# Reading the interface between a nanobody and an IDEAL domain protein

The target is an IDEAL domain-containing protein from Bacillales.

Target sequence: MYTDERKEERKHVSWHEVLREIASLDGQERTLVHAAYGDHVDLVVSGGDAGYVLIQWKEYAREIRHYVLTTKQIDVEVTGRIITVEGEGLPVPADWAISLEQAIPLLGDLLQTCEQKENADLQWLLLETEPAQMS

Starting nanobody: QVQLQESGGGLVQPGGSLRLSCAASGFPLFLYPMSWVRQAPGEGREWVSSIGWTKYNKYYADSVKGRFTIARDNVKNTLYLLMDSLKSDDTAVYYCARSGWYGGKPRFSYWGQGTQVTVSS

A model of the two together, with the target as the first chain:
């Protein structure tokens, strides 16, 4: 399942098409992509201002695991960045603002396999685990 | 430290309007799908509305479509339910819930204390 800020919800969307939509994020007219596989996972990529995005991954089982992608390379002189979603500027920690160009290969693998991977520069941070109730 | 505090309920005549608020603390609202759920006397909890990550990810139970509007303000960290054309059947305690979203069916993880809405005929 795929949806974005234009109200469109589509099923049976290819991972290549989802990745193309993610690559088009510009922090202006395209500011969010949400992709889901069944009832197991959500991927949300937000922003695109100056090529930076916030990347969220949520896994649903007996509990909800909520991750953000972070960069290992932190410039301590940069305290935060603004991620724009639908015209609203949202401040995030600097290490949560990921270069979209740097993230594309990891996101392509994630969309194909539904498995988190890390590389030399990028790692997933577990923000929290929360209980979940069905309906 | 997750806390949800509902307010804005009250007594209203049929055809009237109310705006419910849910102040969130302990987490940034914009990271999570959110929902409204209600419980009438002697009934189970009924899902009312959900909002995902975009303003276009808004979903409503058939019983409230066209009358209720879910919204959020990420700066104020507050969720809203705007209720118009209220009916006696809308009488319930309304709960704000933090949810996970998948396949059009929300999962709920934290709940507020609720606010009473009474529509008297």

All structures and binding changes described here are computational predictions, not experimental observations.

## The CDR3 and CDR2 loops beside the target's strands

The first step, Tyr102→Lys in the binder's CDR3 (numbering is sequential along each chain), leaves computed binding about the same. The tyrosine rests against target Asp39 and Met134, whereas the lysine forms a salt bridge with target Asp42, and some CDR2 contacts fall away. The gains and losses plausibly cancel, and the starting design remains the parent sequence, the one on which the next mutation is made.

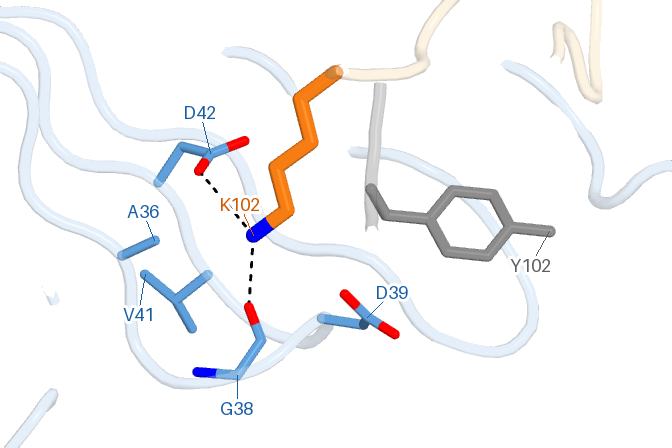
Tyr102→Lys near target Asp39 and Asp42, with the old binder laid onto the new pose; the old side chain is gray, the new one orange and the target's residues blue. In every panel, a dashed line is a polar contact in that particular model; the discussion ignores those that don't recur across predictions.

Asn57→Glu, in CDR2, is predicted to improve binding. The asparagine hydrogen-bonds to target Thr3. The glutamate still touches that residue but also reaches target His34, on a strand, and hydrogen-bonds to it. The extra length probably helps, and a carboxylate is a good acceptor for a histidine NH. Glu57 joins the parent sequence.

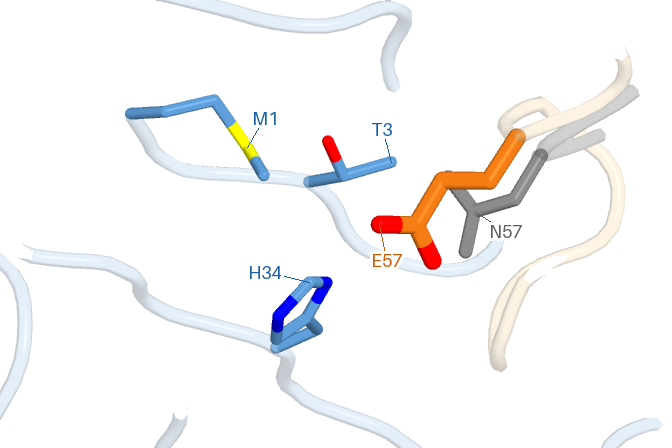
Asn57→Glu beside target Thr3 and His34.

## Aromatic side chains of CDR1 and CDR2

With Tyr32→Ser in CDR1, computed binding goes down sharply. The tyrosine lies against target His66 and Glu128, both on strands. The serine variant cannot be placed reliably on the target, so there are no new contacts to interpret. Serine keeps a hydroxyl, but the ring's surface and reach seem to be what this site needs. Tyr32 stays.

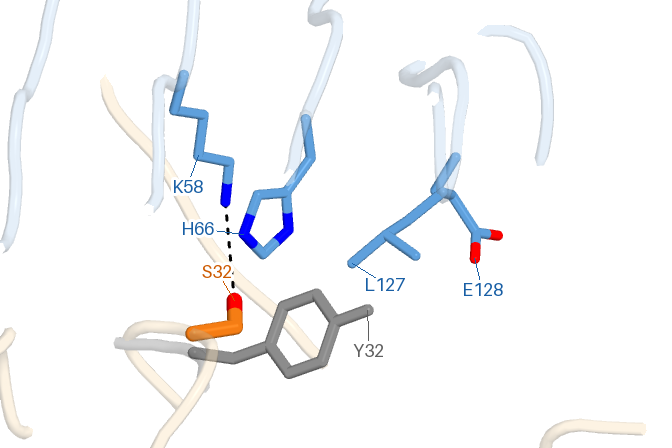
Tyr32→Ser with target Lys58, His66 and Glu128.

The next step, Tyr56→Trp in CDR2, makes the modelled interaction weaker. The tyrosine runs along the target from Glu5 to Glu8. Tryptophan keeps much of this and hydrogen-bonds to the backbone of target Glu5, but it loses target Arg6, and binder Lys55 gives up its own bond to that backbone. The larger ring may gain its bond at a neighbor's expense, and it is not kept.

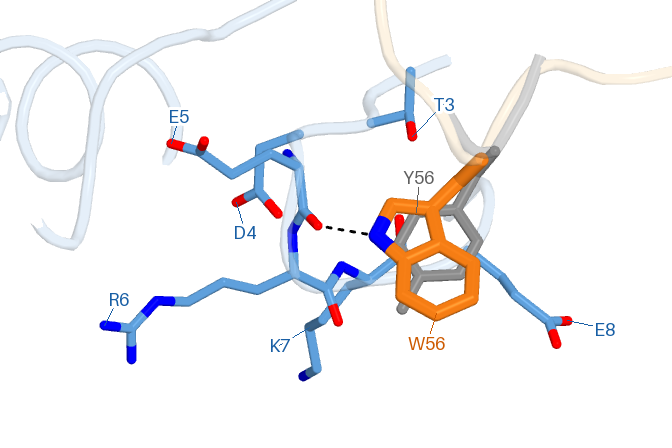
Tyr56→Trp along the target segment from Thr3 to Glu8.

Phe30→Val, in CDR1, is disfavored by the calculation. Phenylalanine contacts target Leu54 and Leu90, while valine keeps Leu90 and exchanges Leu54 for target Val85. Contacts between CDR2 and the target's N-terminus also shift. Both side chains are hydrophobic, so the likely difference is how well each fills this nonpolar patch. The parent sequence retains Phe30.

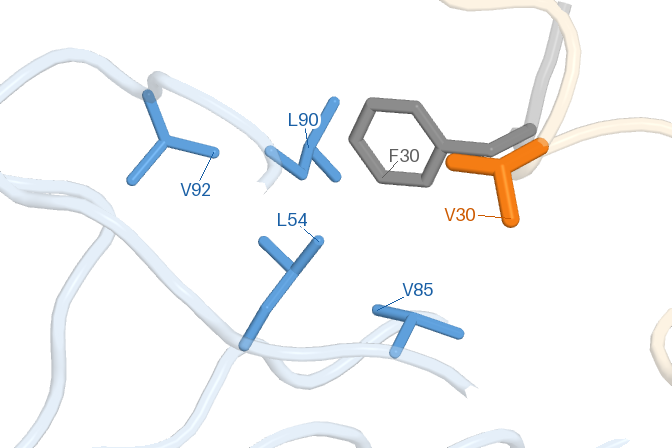
Phe30→Val among target Leu54, Val85, Leu90 and Val92.

Tyr32→Ala, again in CDR1, is predicted to impair binding severely. As with serine, the model finds no dependable arrangement for the complex once the ring against target His66 and Glu128 is gone. A small polar and a small nonpolar residue fare alike, which points to the missing tyrosine more than to the replacement's polarity. The mutation is dropped.

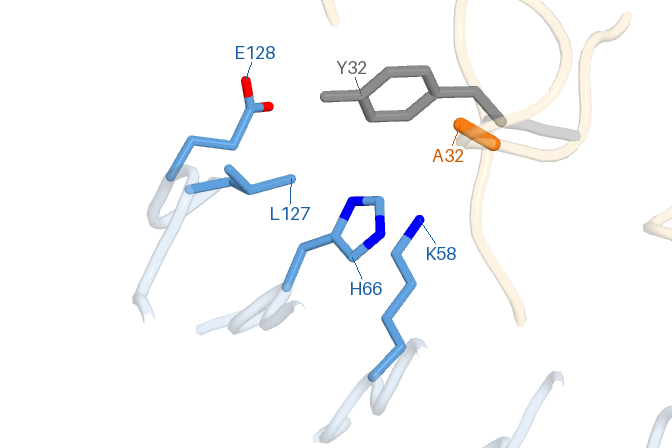
Tyr32→Ala with target His66, Leu127 and Glu128.

## Small and aliphatic side chains across the three loops

After Gly100→Trp in CDR3, the modelled interaction is about as strong as before. Glycine only grazes target Lys58, while tryptophan settles against target Tyr60, Ile64 and Ala132. However, binder Arg107 loses its contact with target Ala132, and binder Ser109 its packing against target Glu130. The new surface may simply replace what nearby residues provided, and the parent sequence is unchanged.

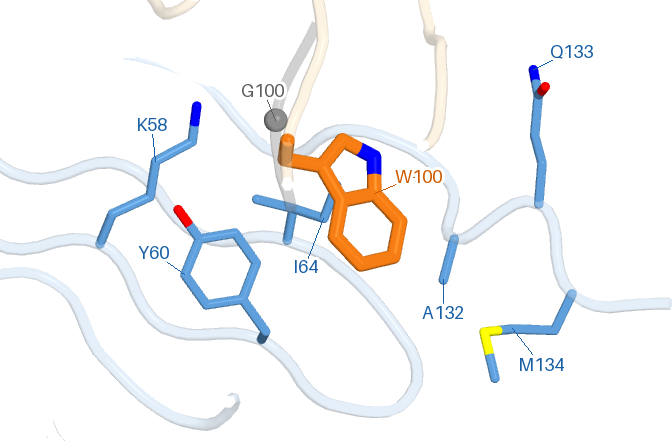
Gly100→Trp near target Tyr60, Ile64 and Ala132.

With Thr54→Ser in CDR2, computed binding goes up by a large margin. Threonine touches target Thr3, Asp4 and Leu32. Serine keeps the Leu32 contact and forms a hydrogen bond to target Glu86. Elsewhere, binder Trp53 gains a hydrogen bond to target Gln56, binder Phe30 reaches target Val92, and binder Asn74 adds a backbone hydrogen bond with target Glu88, while some contacts with the target's N-terminal region disappear.

Removing a methyl group may free the hydroxyl to turn toward its partner and let the binder sit better against the strands. Ser54 is carried forward.

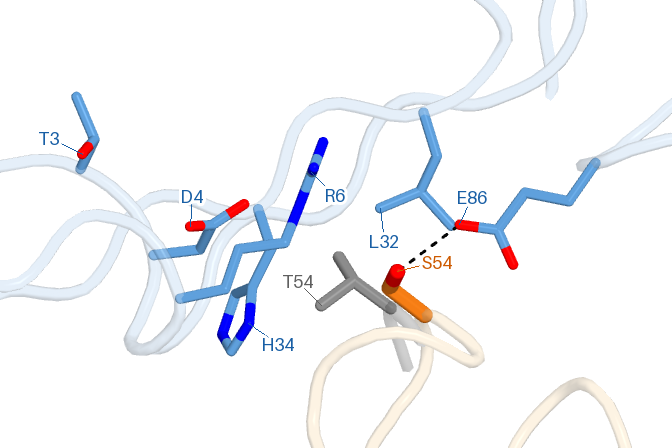
Thr54→Ser with target Thr3, Asp4, Leu32 and Glu86.

The modelled interface deteriorates greatly with Leu31→Asn in CDR1. Leucine lies against target Gln56 and Trp96, the latter on a helix. Asparagine makes only glancing contact with target Leu32, Val85 and Leu90, and the hydrogen bond from binder Trp53 to target Gln56 is among the contacts lost. The two side chains are similar in size, so a polar amide seems a poor substitute for leucine's hydrocarbon surface. Leu31 remains.

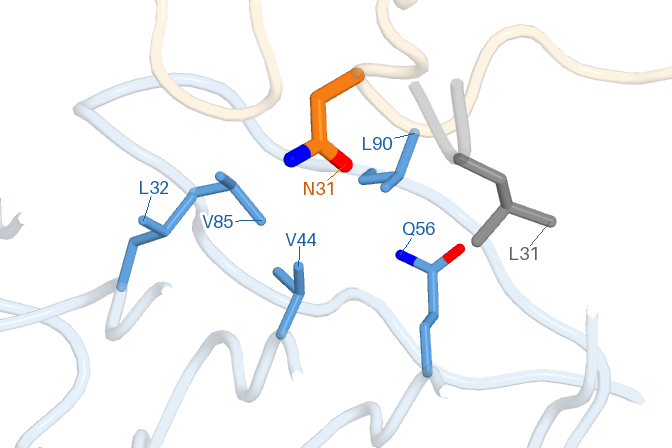
Leu31→Asn, with the old binder laid onto the new pose, near target Leu32, Gln56, Val85 and Leu90.

## Around the target's acidic residues

Tyr56→Asp, in CDR2, is favored by the calculation. In the current parent sequence, the tyrosine touches target Arg6 and Glu86. Aspartate gives up that packing and puts a negative charge near target Glu86, which would ordinarily be a cost, so its own contacts do not explain the result. The benefit may be indirect, since neighboring binder Lys55 now forms a salt bridge with target Glu88. Asp56 enters the parent sequence.

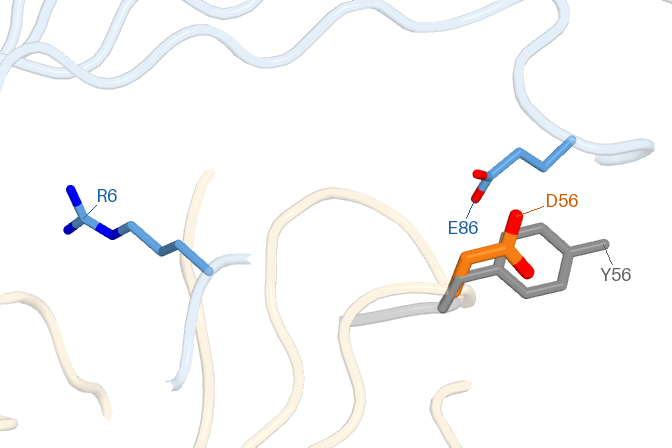
Tyr56→Asp beside target Arg6 and Glu86.

Gly103→Asn, in CDR3, makes no appreciable difference to computed binding. Either residue only brushes target Asp39, and the added amide apparently finds no partner. The glycine is kept.

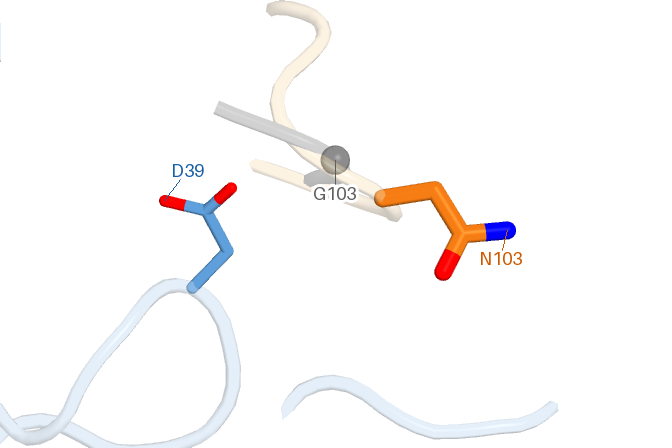
Gly103→Asn near target Asp39.

In the following step, Lys55→Ser in CDR2, the modelled interaction gets weaker. Serine preserves the backbone hydrogen bond with target Glu86 and adds a side-chain bond to it, but the salt bridge to target Glu88 is gone. Binder Ser54 also loses touch with target Leu32. Even though binder Asp56 no longer sits close to the like charge of target Glu86, a long, positive side chain seems worth more at this acidic patch. Lys55 stays.

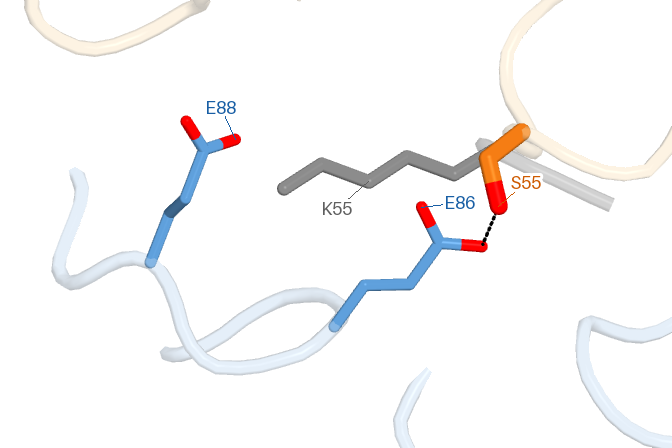
Lys55→Ser with target Glu86 and Glu88.

The calculation is indifferent to Gly103→Ala in CDR3. Alanine, like glycine and asparagine, hardly meets target Asp39, which suggests that a side chain here has little to engage. The parent sequence stays as it is.

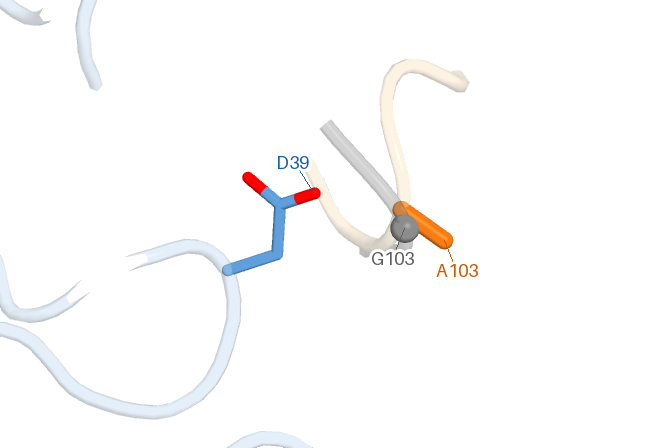
Gly103→Ala near target Asp39.

## Loop positions facing the target's strands

Gly100→Tyr, in CDR3, improves the modelled interface. The glycine has no consistent contact at this stage. Tyrosine lies against target Tyr60 and Ile64 and hydrogen-bonds to the backbone of target Gln133. More of the loop engages too: binder Tyr102 touches target Asp39, and binder Gly103 and Phe108 gain backbone hydrogen bonds to target Asp39 and Gln133, respectively.

Tryptophan reaches the same hydrophobic residues without a predicted benefit, so tyrosine's shape and hydrogen bond may be what matters. The two mutations are made on different parent sequences, however, which limits the comparison. Tyr100 is carried forward.

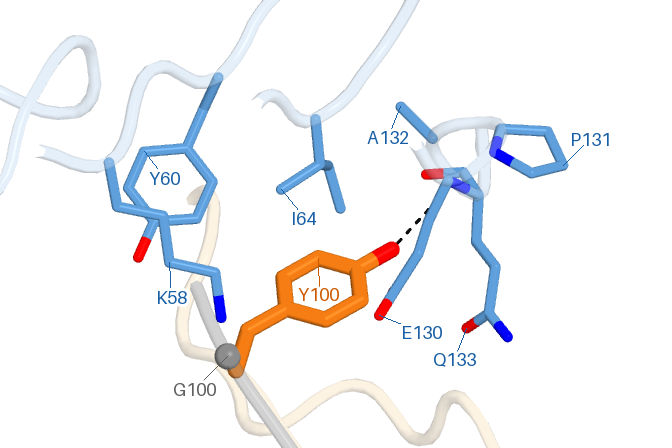
Gly100→Tyr with target Tyr60, Ile64 and Gln133.

Leu31→Val, in CDR1, is strongly disfavored by the calculation. Leucine reaches target Gln56 and Trp96, but with valine the model settles on no trustworthy binding position. Taken with the asparagine variant, this suggests that neither similar size nor hydrophobicity is enough alone: valine is nonpolar, but it is shorter and branches closer to the backbone. The parent sequence keeps Leu31.

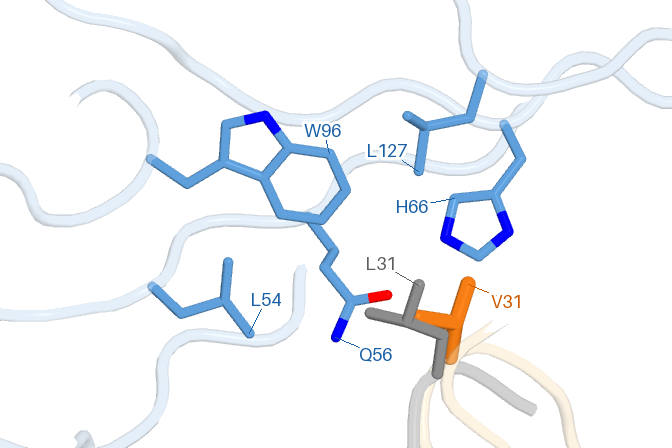
Leu31→Val among target Leu54, Gln56 and Trp96.

With Ser54→Gly in CDR2, computed binding goes down. Glycine loses the hydrogen bond to target Glu86 and keeps only faint contact with target Leu32. The bond from binder Trp53 to target Gln56 and the salt bridge from binder Lys55 to target Glu88 also disappear. Since serine ranks above both threonine and glycine, the site appears to suit a hydroxyl without extra bulk. Ser54 is retained.

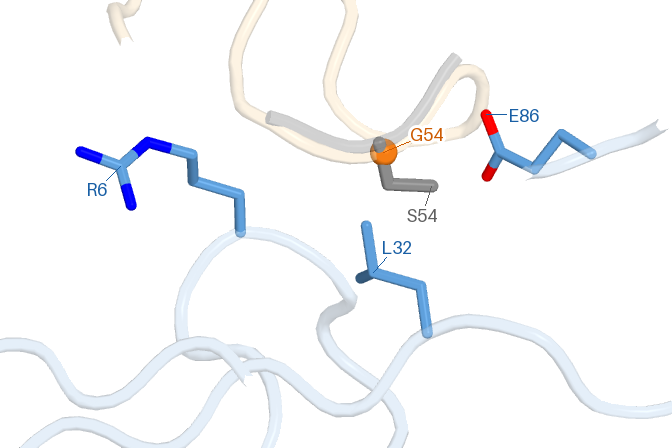
Ser54→Gly beside target Leu32 and Glu86.

## The whole interface

The best design of the series carries Thr54→Ser, Tyr56→Asp, Asn57→Glu and Gly100→Tyr. Its predicted binding is far better than that of the starting nanobody, and its interface is modelled with confidence.

Final sequence: QVQLQESGGGLVQPGGSLRLSCAASGFPLFLYPMSWVRQAPGEGREWVSSIGWSKDEKYYADSVKGRFTIARDNVKNTLYLLMDSLKSDDTAVYYCARSYWYGGKPRFSYWGQGTQVTVSS

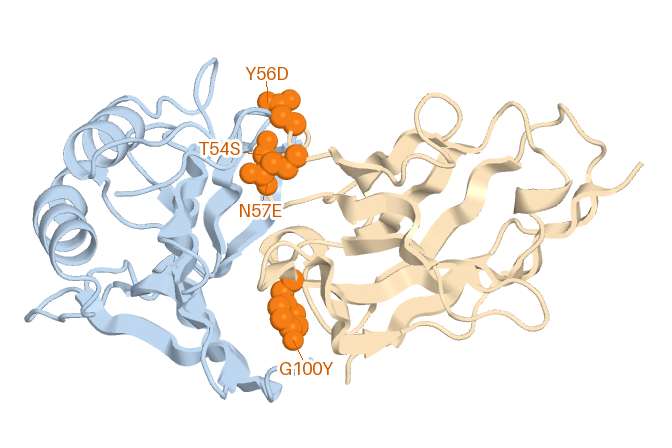
The whole final complex, with the target pale blue, the binder pale orange and the side chains that differ from the start as orange spheres.

In the binder's CDR1, the predictions favor large side chains that pack well: Phe30 against target Leu54, Leu90 and Val92, Leu31 against target Gln56 and Trp96, and Tyr32 against target His66 and Glu128.

In CDR2, they favor well-placed polar groups: a compact hydroxyl at position 54 for target Glu86, lysine at 55 for target Glu88, and glutamate at 57 for target His34. Aspartate is preferred to tyrosine at 56, perhaps through its effect on binder Lys55. In CDR3, they favor tyrosine at 100, where it combines packing with a hydrogen bond to the target's backbone. Binder Trp53, lying across the strands, and binder Arg98, salt-bridged to target Glu128 and Glu130, also look central, although no step tests them.

The changes to avoid, according to the predictions, are small residues at binder position 32 and asparagine or valine at 31, followed by valine at 30, glycine at 54, serine at 55 and tryptophan at 56. Positions 102 and 103 tolerate the substitutions tried, with no computed gain.